Biochemist: The target is a STAS domain-containing protein from Rhodospirillales: MDYAFTTIEGCDGILLSGRCTYEDGTRFHDMLRDWDFAASPKVPIDLRFVTFIDSAAIGMMFILANRCREAGGHIIASGAAPHILRALRRAALDRYMEFR
The starting binder is a nanobody: DVQLVESGGGLVQAGGSLRLSCAASGFTGDVLFEYWGRQAPGKGREWVSGILLKDDEIAYASSVKGRFTISRDNAKNTLYLQMNNLKPEDTALYYCVKNVADDEDDLLGGGSTNYWGQGTQVTVSS

Here is the predicted structure of the unmutated complex.
């Protein structure tokens, strides 16, 4: 997994790329450490470059969503390929973030 | 058989420009996307800019938007990164990534594999 802080429709957001798996725990924690949850109530996430996601990485997405909610914000995730979107919906992550 | 070879790195003064190239060979599957990443000493990898091959949509990290331009030459199977107005914080090992469908069935939403280049060093002095 690689990531970038980017601008999506005028908002500071996050882009994820590649295979998001249990092996990416350190990189995910670094991303969470460096993101200012208090400054950005809306967090757009670009999933167009994500090719695979396992259950551990979905758990990390739940952590991200909870951190956003605790700061009074929410996540809008966009561009997931059909198989990625199916995995996220099967895990009920759509109850914790908006998918577009 | 599969190779990604970056070139065009070097030492440049702040405000200068470089053009990176990533020549690809030996790929037989469908390419889904390509991107540039970078890694500064003692820091994690940063995604810089990428292209989705199905519709040629481009994305940039906020840190490089307006200064860097990604492009492809399909005939040469080469990815480019034009870097303008370089800053010392752009100093990093720059690498290209090509994402390829694992087989023809993966075009219907299956798996894919990232292939990585070795990288080319960019050093920006003040």
């Amino acid at each position: 997994m690689d990531y970038a802080f980017t601008t999506i429709e005028g908002c500071d957001g996050i882009l994820l790329s590649g295979r998001c798996t249990y092996e990416d725990g350190t990189r995910f924690h670094d991303m969470l450490r460096d993101w200012d949850f208090a400054a950005s109530p809306k967090v757009p996430i670009d999933l167009r470059f994500v090719t695979f996601i396992d259950s551990a990485a979905i758990g990390m997405m739940f952590i991200l969503a909870n951190r956003c909610r605790e700061a009074g914000g929410h996540i809008i995730a966009s561009g997931a390929a059909p198989h990625i979107l199916r995995a996220l919906r099967r895990a009920a992550l759509d109850r914790y973030m908006e998918f577009r | 058989d599969v190779q990604l070879v970056e070139s065009g790195g070097g030492l440049v003064q702040a405000g200068g420009s470089l053009r990176l190239s990533c020549a690809a060979s030996g790929f037989t599957g469908d390419v889904l996307f390509e991107y540039w990443g970078r890694q500064a000493p003692g820091k994690g990898r940063e995604w810089v800019s990428g292209i989705l091959l199905k519709d040629d949509e481009i994305a940039y990290a906020s840190s490089v938007k307006g200064r860097f331009t990604i492009s492809r030459d399909n005939a040469k199977n080469t990815l480019y990164l034009q870097m303008n107005n370089l800053k010392p914080e752009d100093t990093a090992l720059y690498y290209c990534v090509k994402n390829v469908a694992d087989d023809e069935d993966d075009l219907l939403g299956g798996g894919s594999t990232n292939y990585w280049g070795q990288g080319t060093q960019v050093t920006v002095s003040s």
How does it sit?

Structural biologist: All structures and mutation effects here are computed by a model, not measured. Numbering runs sequentially along each chain. The binder's framework lies along the target's N-terminal strand: Trp47 and Ser62 form backbone hydrogen bonds with target Tyr3 and Phe5, while Tyr35, Arg45 and Tyr95 surround target Asp2. Binder Phe33, Trp47 and Leu52 gather around target Phe49, and Glu57 forms a salt bridge with target Arg48.

Biochemist: What happens with A101Y, L107Y and N114D in CDR3?

Structural biologist: Ala101 and Leu107 have no lasting target contact, and Asn114 only grazes target Gly18. Predicted binding is improved, so this candidate becomes the reference for comparison. Neither tyrosine engages the target and Asp114 still just grazes Gly18, so the contacts neither explain the gain nor single out a mutation.

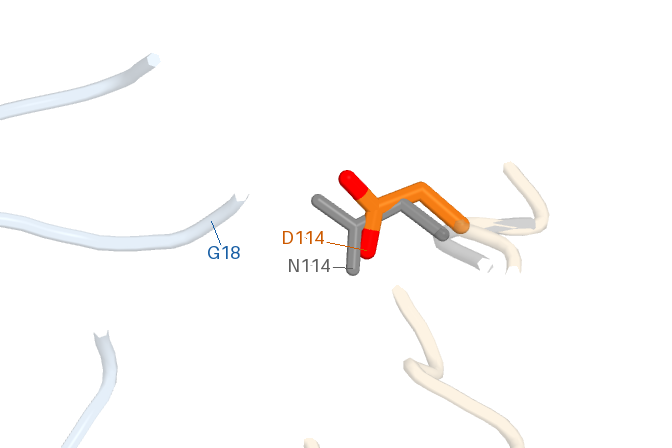
N114D beside target Gly18, with the old side chain gray, the new one orange and the target blue. Only one of the repeated predictions is pictured each time, with dashes for its possible hydrogen bonds; some don't hold up in repeat predictions, and the text doesn't count them.

Biochemist: And F33I, A59F and D114Q together?

Structural biologist: Phe33 in CDR1 rests against target Phe49 and Thr51, Ala59 in CDR2 brushes target Leu15, Arg48 and Phe49, and Asp114 skims Gly18. The predicted effect is negative. Ile33 keeps both partners, Phe59 presses against all three of its neighbours, and Gln114 hydrogen-bonds to the target's Arg19 backbone. Binder Asn99 and Tyr101 also gain contacts, but Ser62 loses some with target Thr6 and Thr7. Added bulk may shift the binder along the strand, though no single mutation can be blamed.

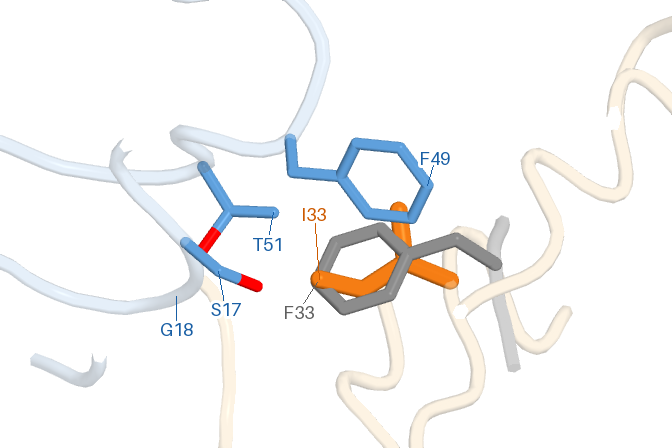
F33I with target Ser17, Gly18, Phe49 and Thr51.

Biochemist: What about G50S in CDR2?

Structural biologist: Gly50 lies just within reach of target Phe49. Predicted affinity falls sharply, and the model cannot place the binder reliably. Glycine probably leaves room for the target's ring that even serine intrudes on.

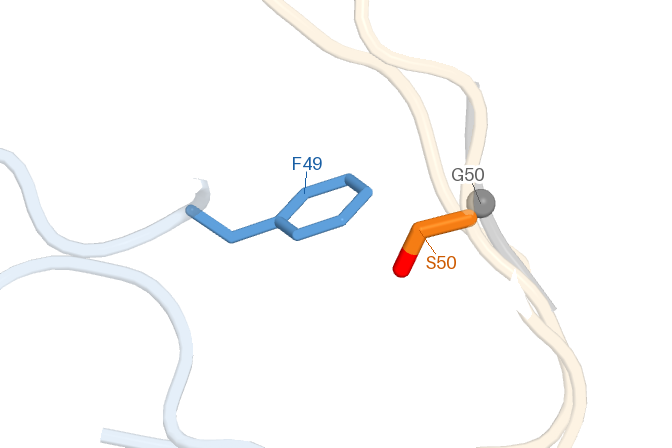
G50S laid onto the reference pose, beside target Phe49.

Biochemist: How does the combination of F33V, A59D and N99A fare?

Structural biologist: Phe33 contacts target Phe49 and Thr51, Ala59 brushes Leu15, Arg48 and Phe49, and Asn99 in CDR3 grazes Thr51. This candidate is less likely to bind, by the model. Val33 keeps only Phe49, Ala99 settles against Thr51, and binder Trp47 loses a hydrogen bond to target Ser17. Asp59 forms a salt bridge with Arg48 but also approaches target Asp46. That repulsion could contribute, although this candidate alone cannot separate the mutations.

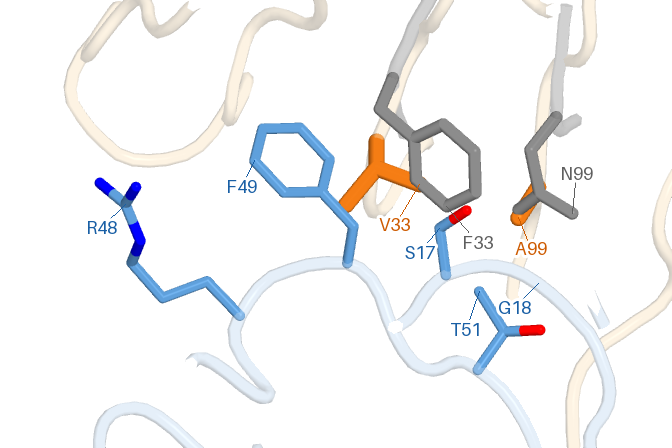
F33V and N99A with target Ser17, Gly18, Arg48, Phe49 and Thr51.

Biochemist: Suppose we take G50L, I51R and G109Y.

Structural biologist: Binder Gly50 and Ile51 sit at the edge of target Phe49, and Gly109 in CDR3 skims target Arg19 and Phe52. Predicted binding is greatly reduced, with no dependable complex. Since serine at position 50 has the same effect, leucine may suffice to explain it.

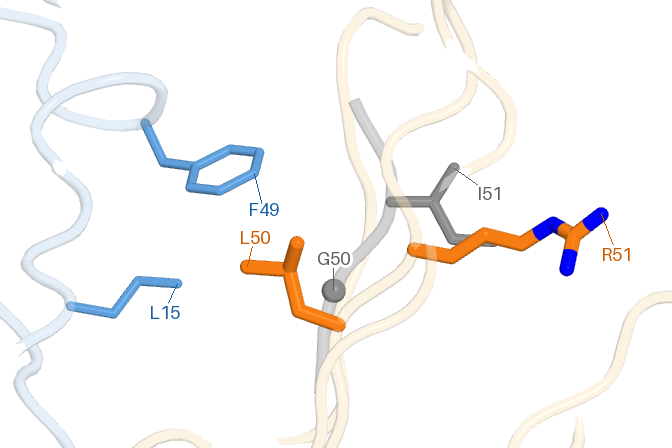
G50L and I51R with target Leu15 and Phe49.

Biochemist: And I51P alone?

Structural biologist: Ile51 makes only glancing contact with target Phe49. The mutation is predicted to impair binding severely, and no trustworthy pose emerges. Proline removes a backbone hydrogen-bond donor and restricts the chain, so it probably distorts the strand leading into CDR2.

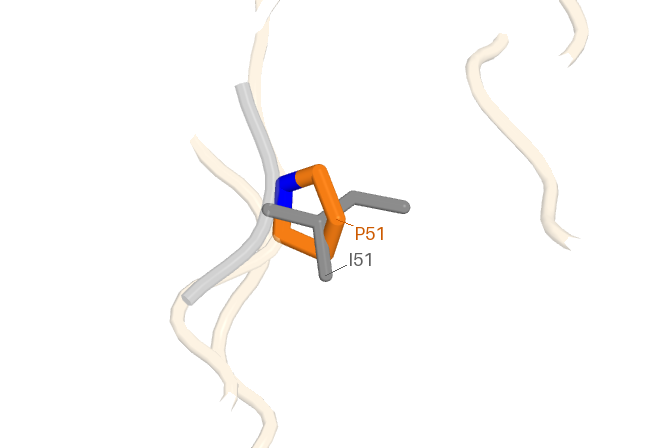
I51P, with no target residue close enough to be drawn.

Biochemist: What does N99D do?

Structural biologist: Asn99 lightly touches target Thr51. Predicted affinity falls. Asp99 rests against Thr51, while binder Ser62 loses contacts with target Thr6 and Thr7. The size is nearly the same, so the likely cost is a negative charge at the interface without a positive partner.

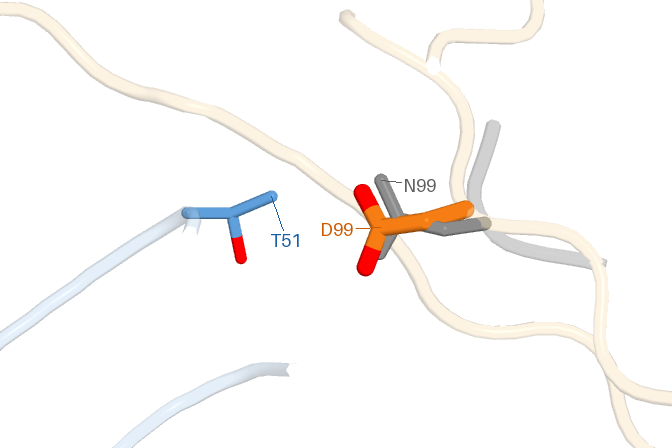
N99D beside target Thr51.

Biochemist: How about L52V in CDR2?

Structural biologist: Leu52 lies against both target Arg48 and Phe49. Here the predicted effect is negative. Val52 reaches only Phe49, and binder Trp47 loses its packing against target Ser17. Valine seems too short to cover both neighbours.

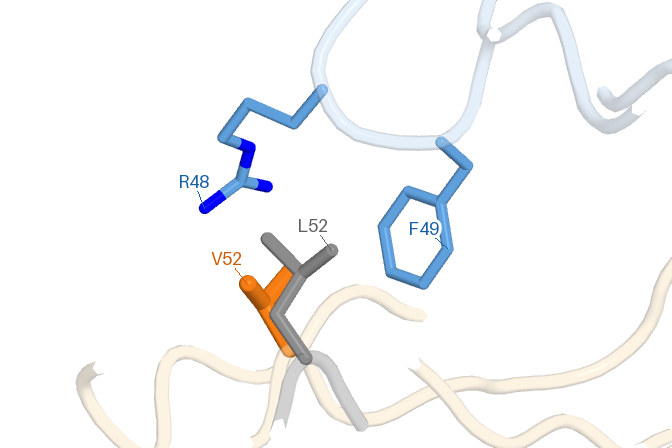
L52V with target Arg48 and Phe49.

Biochemist: And L52F with A59W and L108Y?

Structural biologist: Leu52 covers target Arg48 and Phe49, Ala59 brushes those two and Leu15, and Leu108 in CDR3 has no regular partner. The candidate is far less likely to bind, by the model, and its position is uncertain. Two large rings may overcrowd the space around Phe49, but their effects are not isolated.

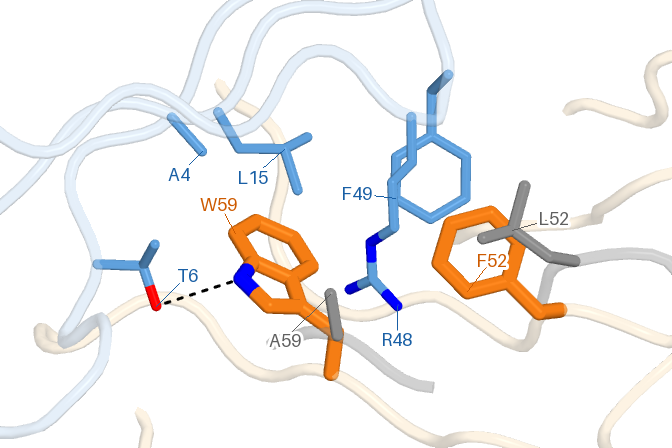
L52F and A59W with target Ala4, Thr6, Leu15, Arg48 and Phe49.

Biochemist: What about F33V by itself?

Structural biologist: Phe33 spans target Phe49 and Thr51. Predicted affinity rises, and this becomes the reference, carrying the three CDR3 mutations with it. Val33 touches only Phe49, but binder Leu32 and Asn99 now close against Thr51, and Ala59 against Phe49, while Ser62 loses its packing with target Thr6. The smaller side chain probably lets its neighbours approach. The earlier loss in the candidate containing F33V thus points to its companion mutations.

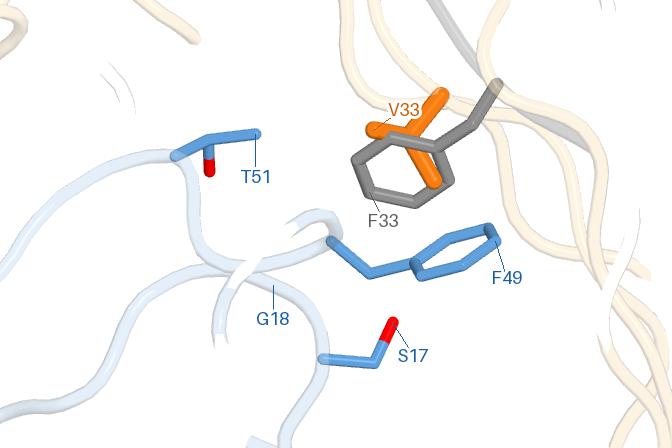
F33V with target Ser17, Gly18, Phe49 and Thr51.

Biochemist: Take G50N, I51K and G109S.

Structural biologist: Gly50 and Ile51 graze target Phe49, and Gly109 now has no persistent contact. The predicted effect is strongly negative, leaving no reliable arrangement of the chains. Crowding at position 50 again fits, though the other mutations may contribute.

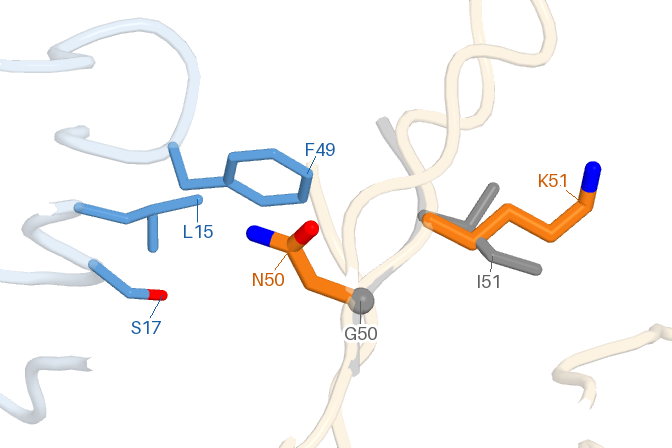
G50N and I51K laid onto the reference pose, with target Leu15, Ser17 and Phe49.

Biochemist: What follows from I58T in CDR2?

Structural biologist: Ile58 only skims target Arg48. Predicted binding is essentially unchanged, so the reference stays. Thr58 skims it too, and binder Lys65 gains hydrogen bonds to target Thr6 and Thr7 without evident benefit. This side chain seems to contribute little to the interface.

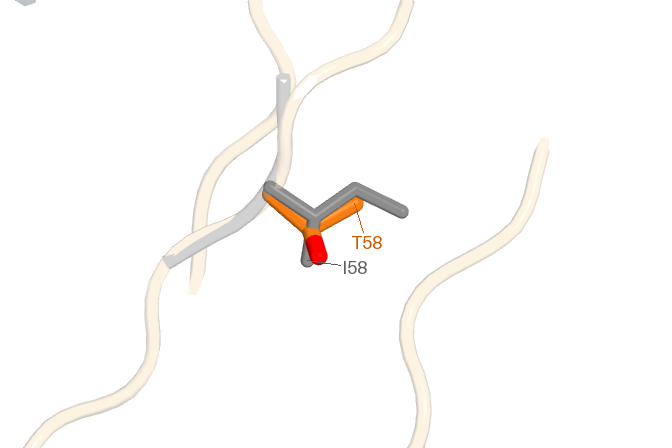
I58T, with no target residue near enough to show.

Biochemist: And G50D, Y107D and D114S?

Structural biologist: Gly50 borders target Phe49, Tyr107 has no steady partner, and Asp114 now lies against target Arg19. Predicted affinity drops steeply, and the model finds no convincing complex. Losing the Arg19 contact might matter, but every candidate that replaces Gly50 behaves this way, making it the likeliest cause.

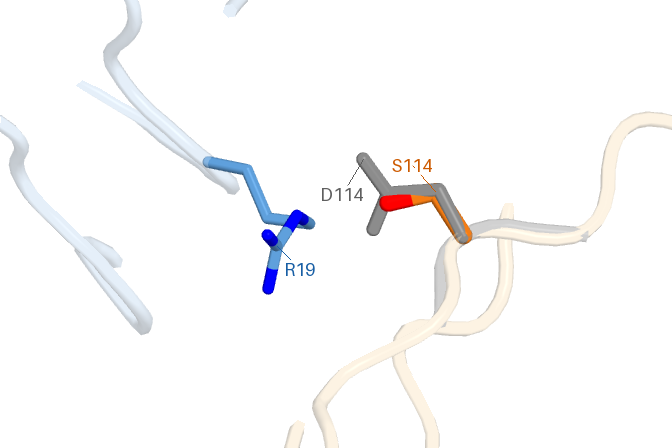
D114S laid onto the reference pose, beside target Arg19.

Biochemist: How does D103E in CDR3 compare?

Structural biologist: Asp103 makes no sustained target contact. The predicted effect is neutral. Glu103 makes none either, although binder Arg45 gains packing against target Asp2. Keeping the charge at a position outside the interface probably alters little.

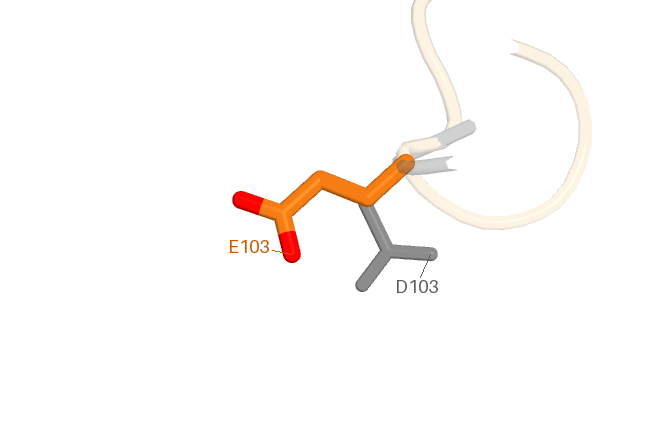
D103E, with no target residue within drawing range.

Biochemist: What about L108Y, G109P and G110A?

Structural biologist: None of these CDR3 residues consistently meets the target. The candidate is about as likely to bind as the reference, by the model. The new residues also stay clear, and Arg45 again moves against target Asp2. This stretch appears tolerant, which suggests that the earlier loss with L108Y came from L52F or A59W.

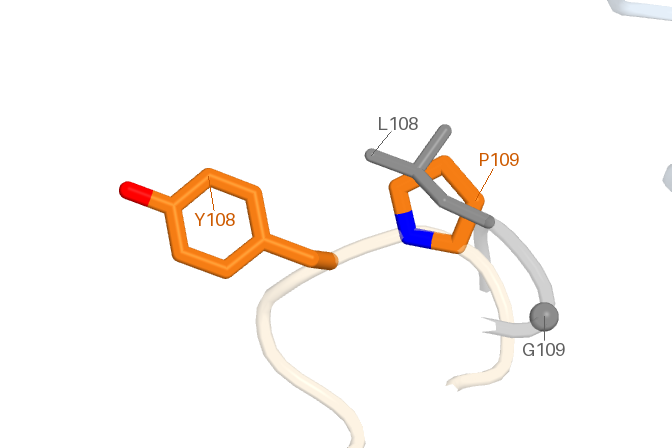
G109P and L108Y, with the old binder laid onto the new pose and no target residue close enough to be drawn.

Biochemist: And N99A alone?

Structural biologist: Asn99 now rests against target Thr51 and hydrogen-bonds to it. Predicted affinity holds about level, and Asn99 is retained. Ala99 keeps the packing, while binder Tyr101 gains contact with target His83 and Leu32 loses Thr51. The hydrogen bond therefore looks dispensable. This candidate also differs from the earlier F33V, A59D and N99A combination only at position 59, which implicates the aspartate in that loss.

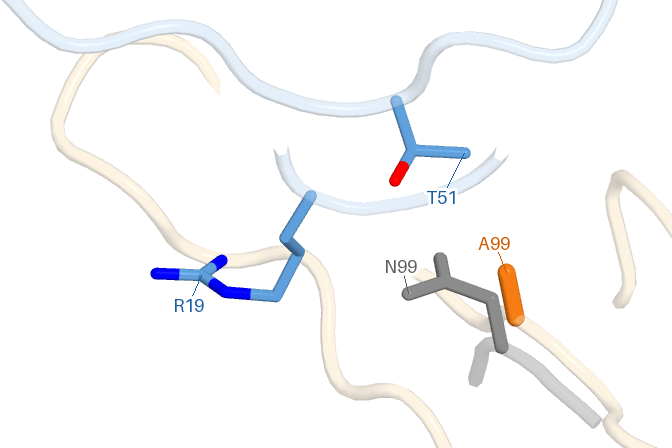
N99A with target Arg19 and Thr51.

Biochemist: What does E34M in CDR1 do?

Structural biologist: Glu34 has no lasting contact with the target. Predicted binding is much the same. Met34 has none either, probably because this position faces away, and binder Ser112 loses a hydrogen bond to target Arg19 at no clear cost.

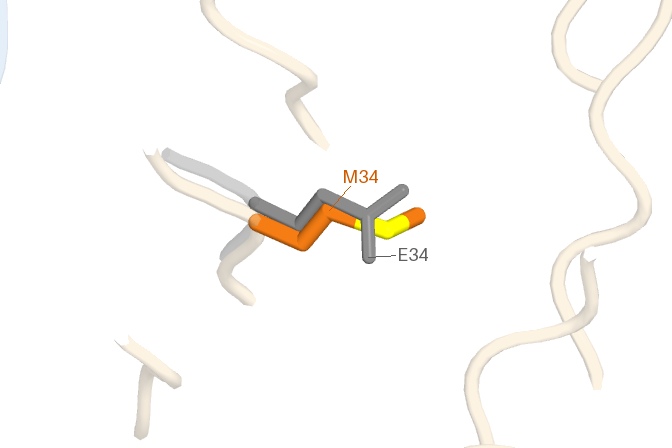
E34M, with no target residue close enough to appear.

Biochemist: Which design comes out best overall?

Structural biologist: The one carrying F33V, A101Y, L107Y and N114D. Its predicted binding is greatly improved over the start, and the interface is modelled with confidence. Its sequence is: DVQLVESGGGLVQAGGSLRLSCAASGFTGDVLVEYWGRQAPGKGREWVSGILLKDDEIAYASSVKGRFTISRDNAKNTLYLQMNNLKPEDTALYYCVKNVYDDEDDYLGGGSTDYWGQGTQVTVSS

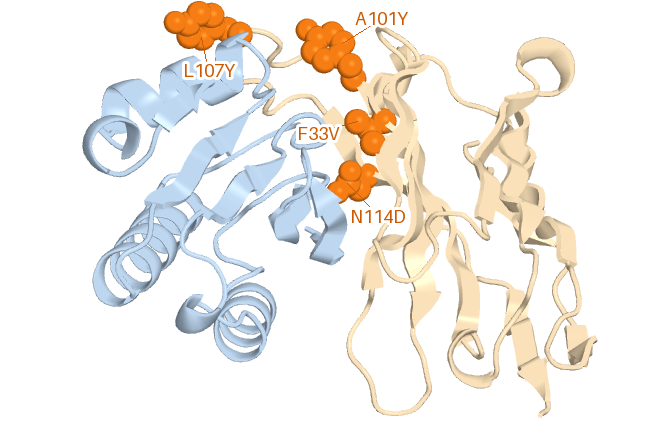
The whole final complex, with the target pale blue, the binder pale orange and the side chains that differ from the start as orange spheres.

Biochemist: So what does this target want from a binder?

Structural biologist: The predictions favor a framework lying along its N-terminal strand. Binder Trp47 covers target Asp2 to Ala4, Leu15, Ser17 and Phe49, Tyr60 and Ser62 hydrogen-bond along Phe5 to Thr7, and Tyr35, Arg45 and Tyr95 give Asp2 polar partners. Those residues and the Glu57 salt bridge to target Arg48 are never mutated, so their importance is inferred from contacts.

Around target Phe49, the predictions favor a close fit with modest side chains: valine at binder position 33, glycine at 50, isoleucine at 51, leucine at 52 and alanine at 59. Target Thr51 suits a small uncharged residue at 99, and binder Ser112 and Asp114 lie against target Arg19. The changes to avoid are any replacement of Gly50, proline at 51, shortening Leu52, aspartate at 59 or 99, and probably large aromatic rings at 52 or 59.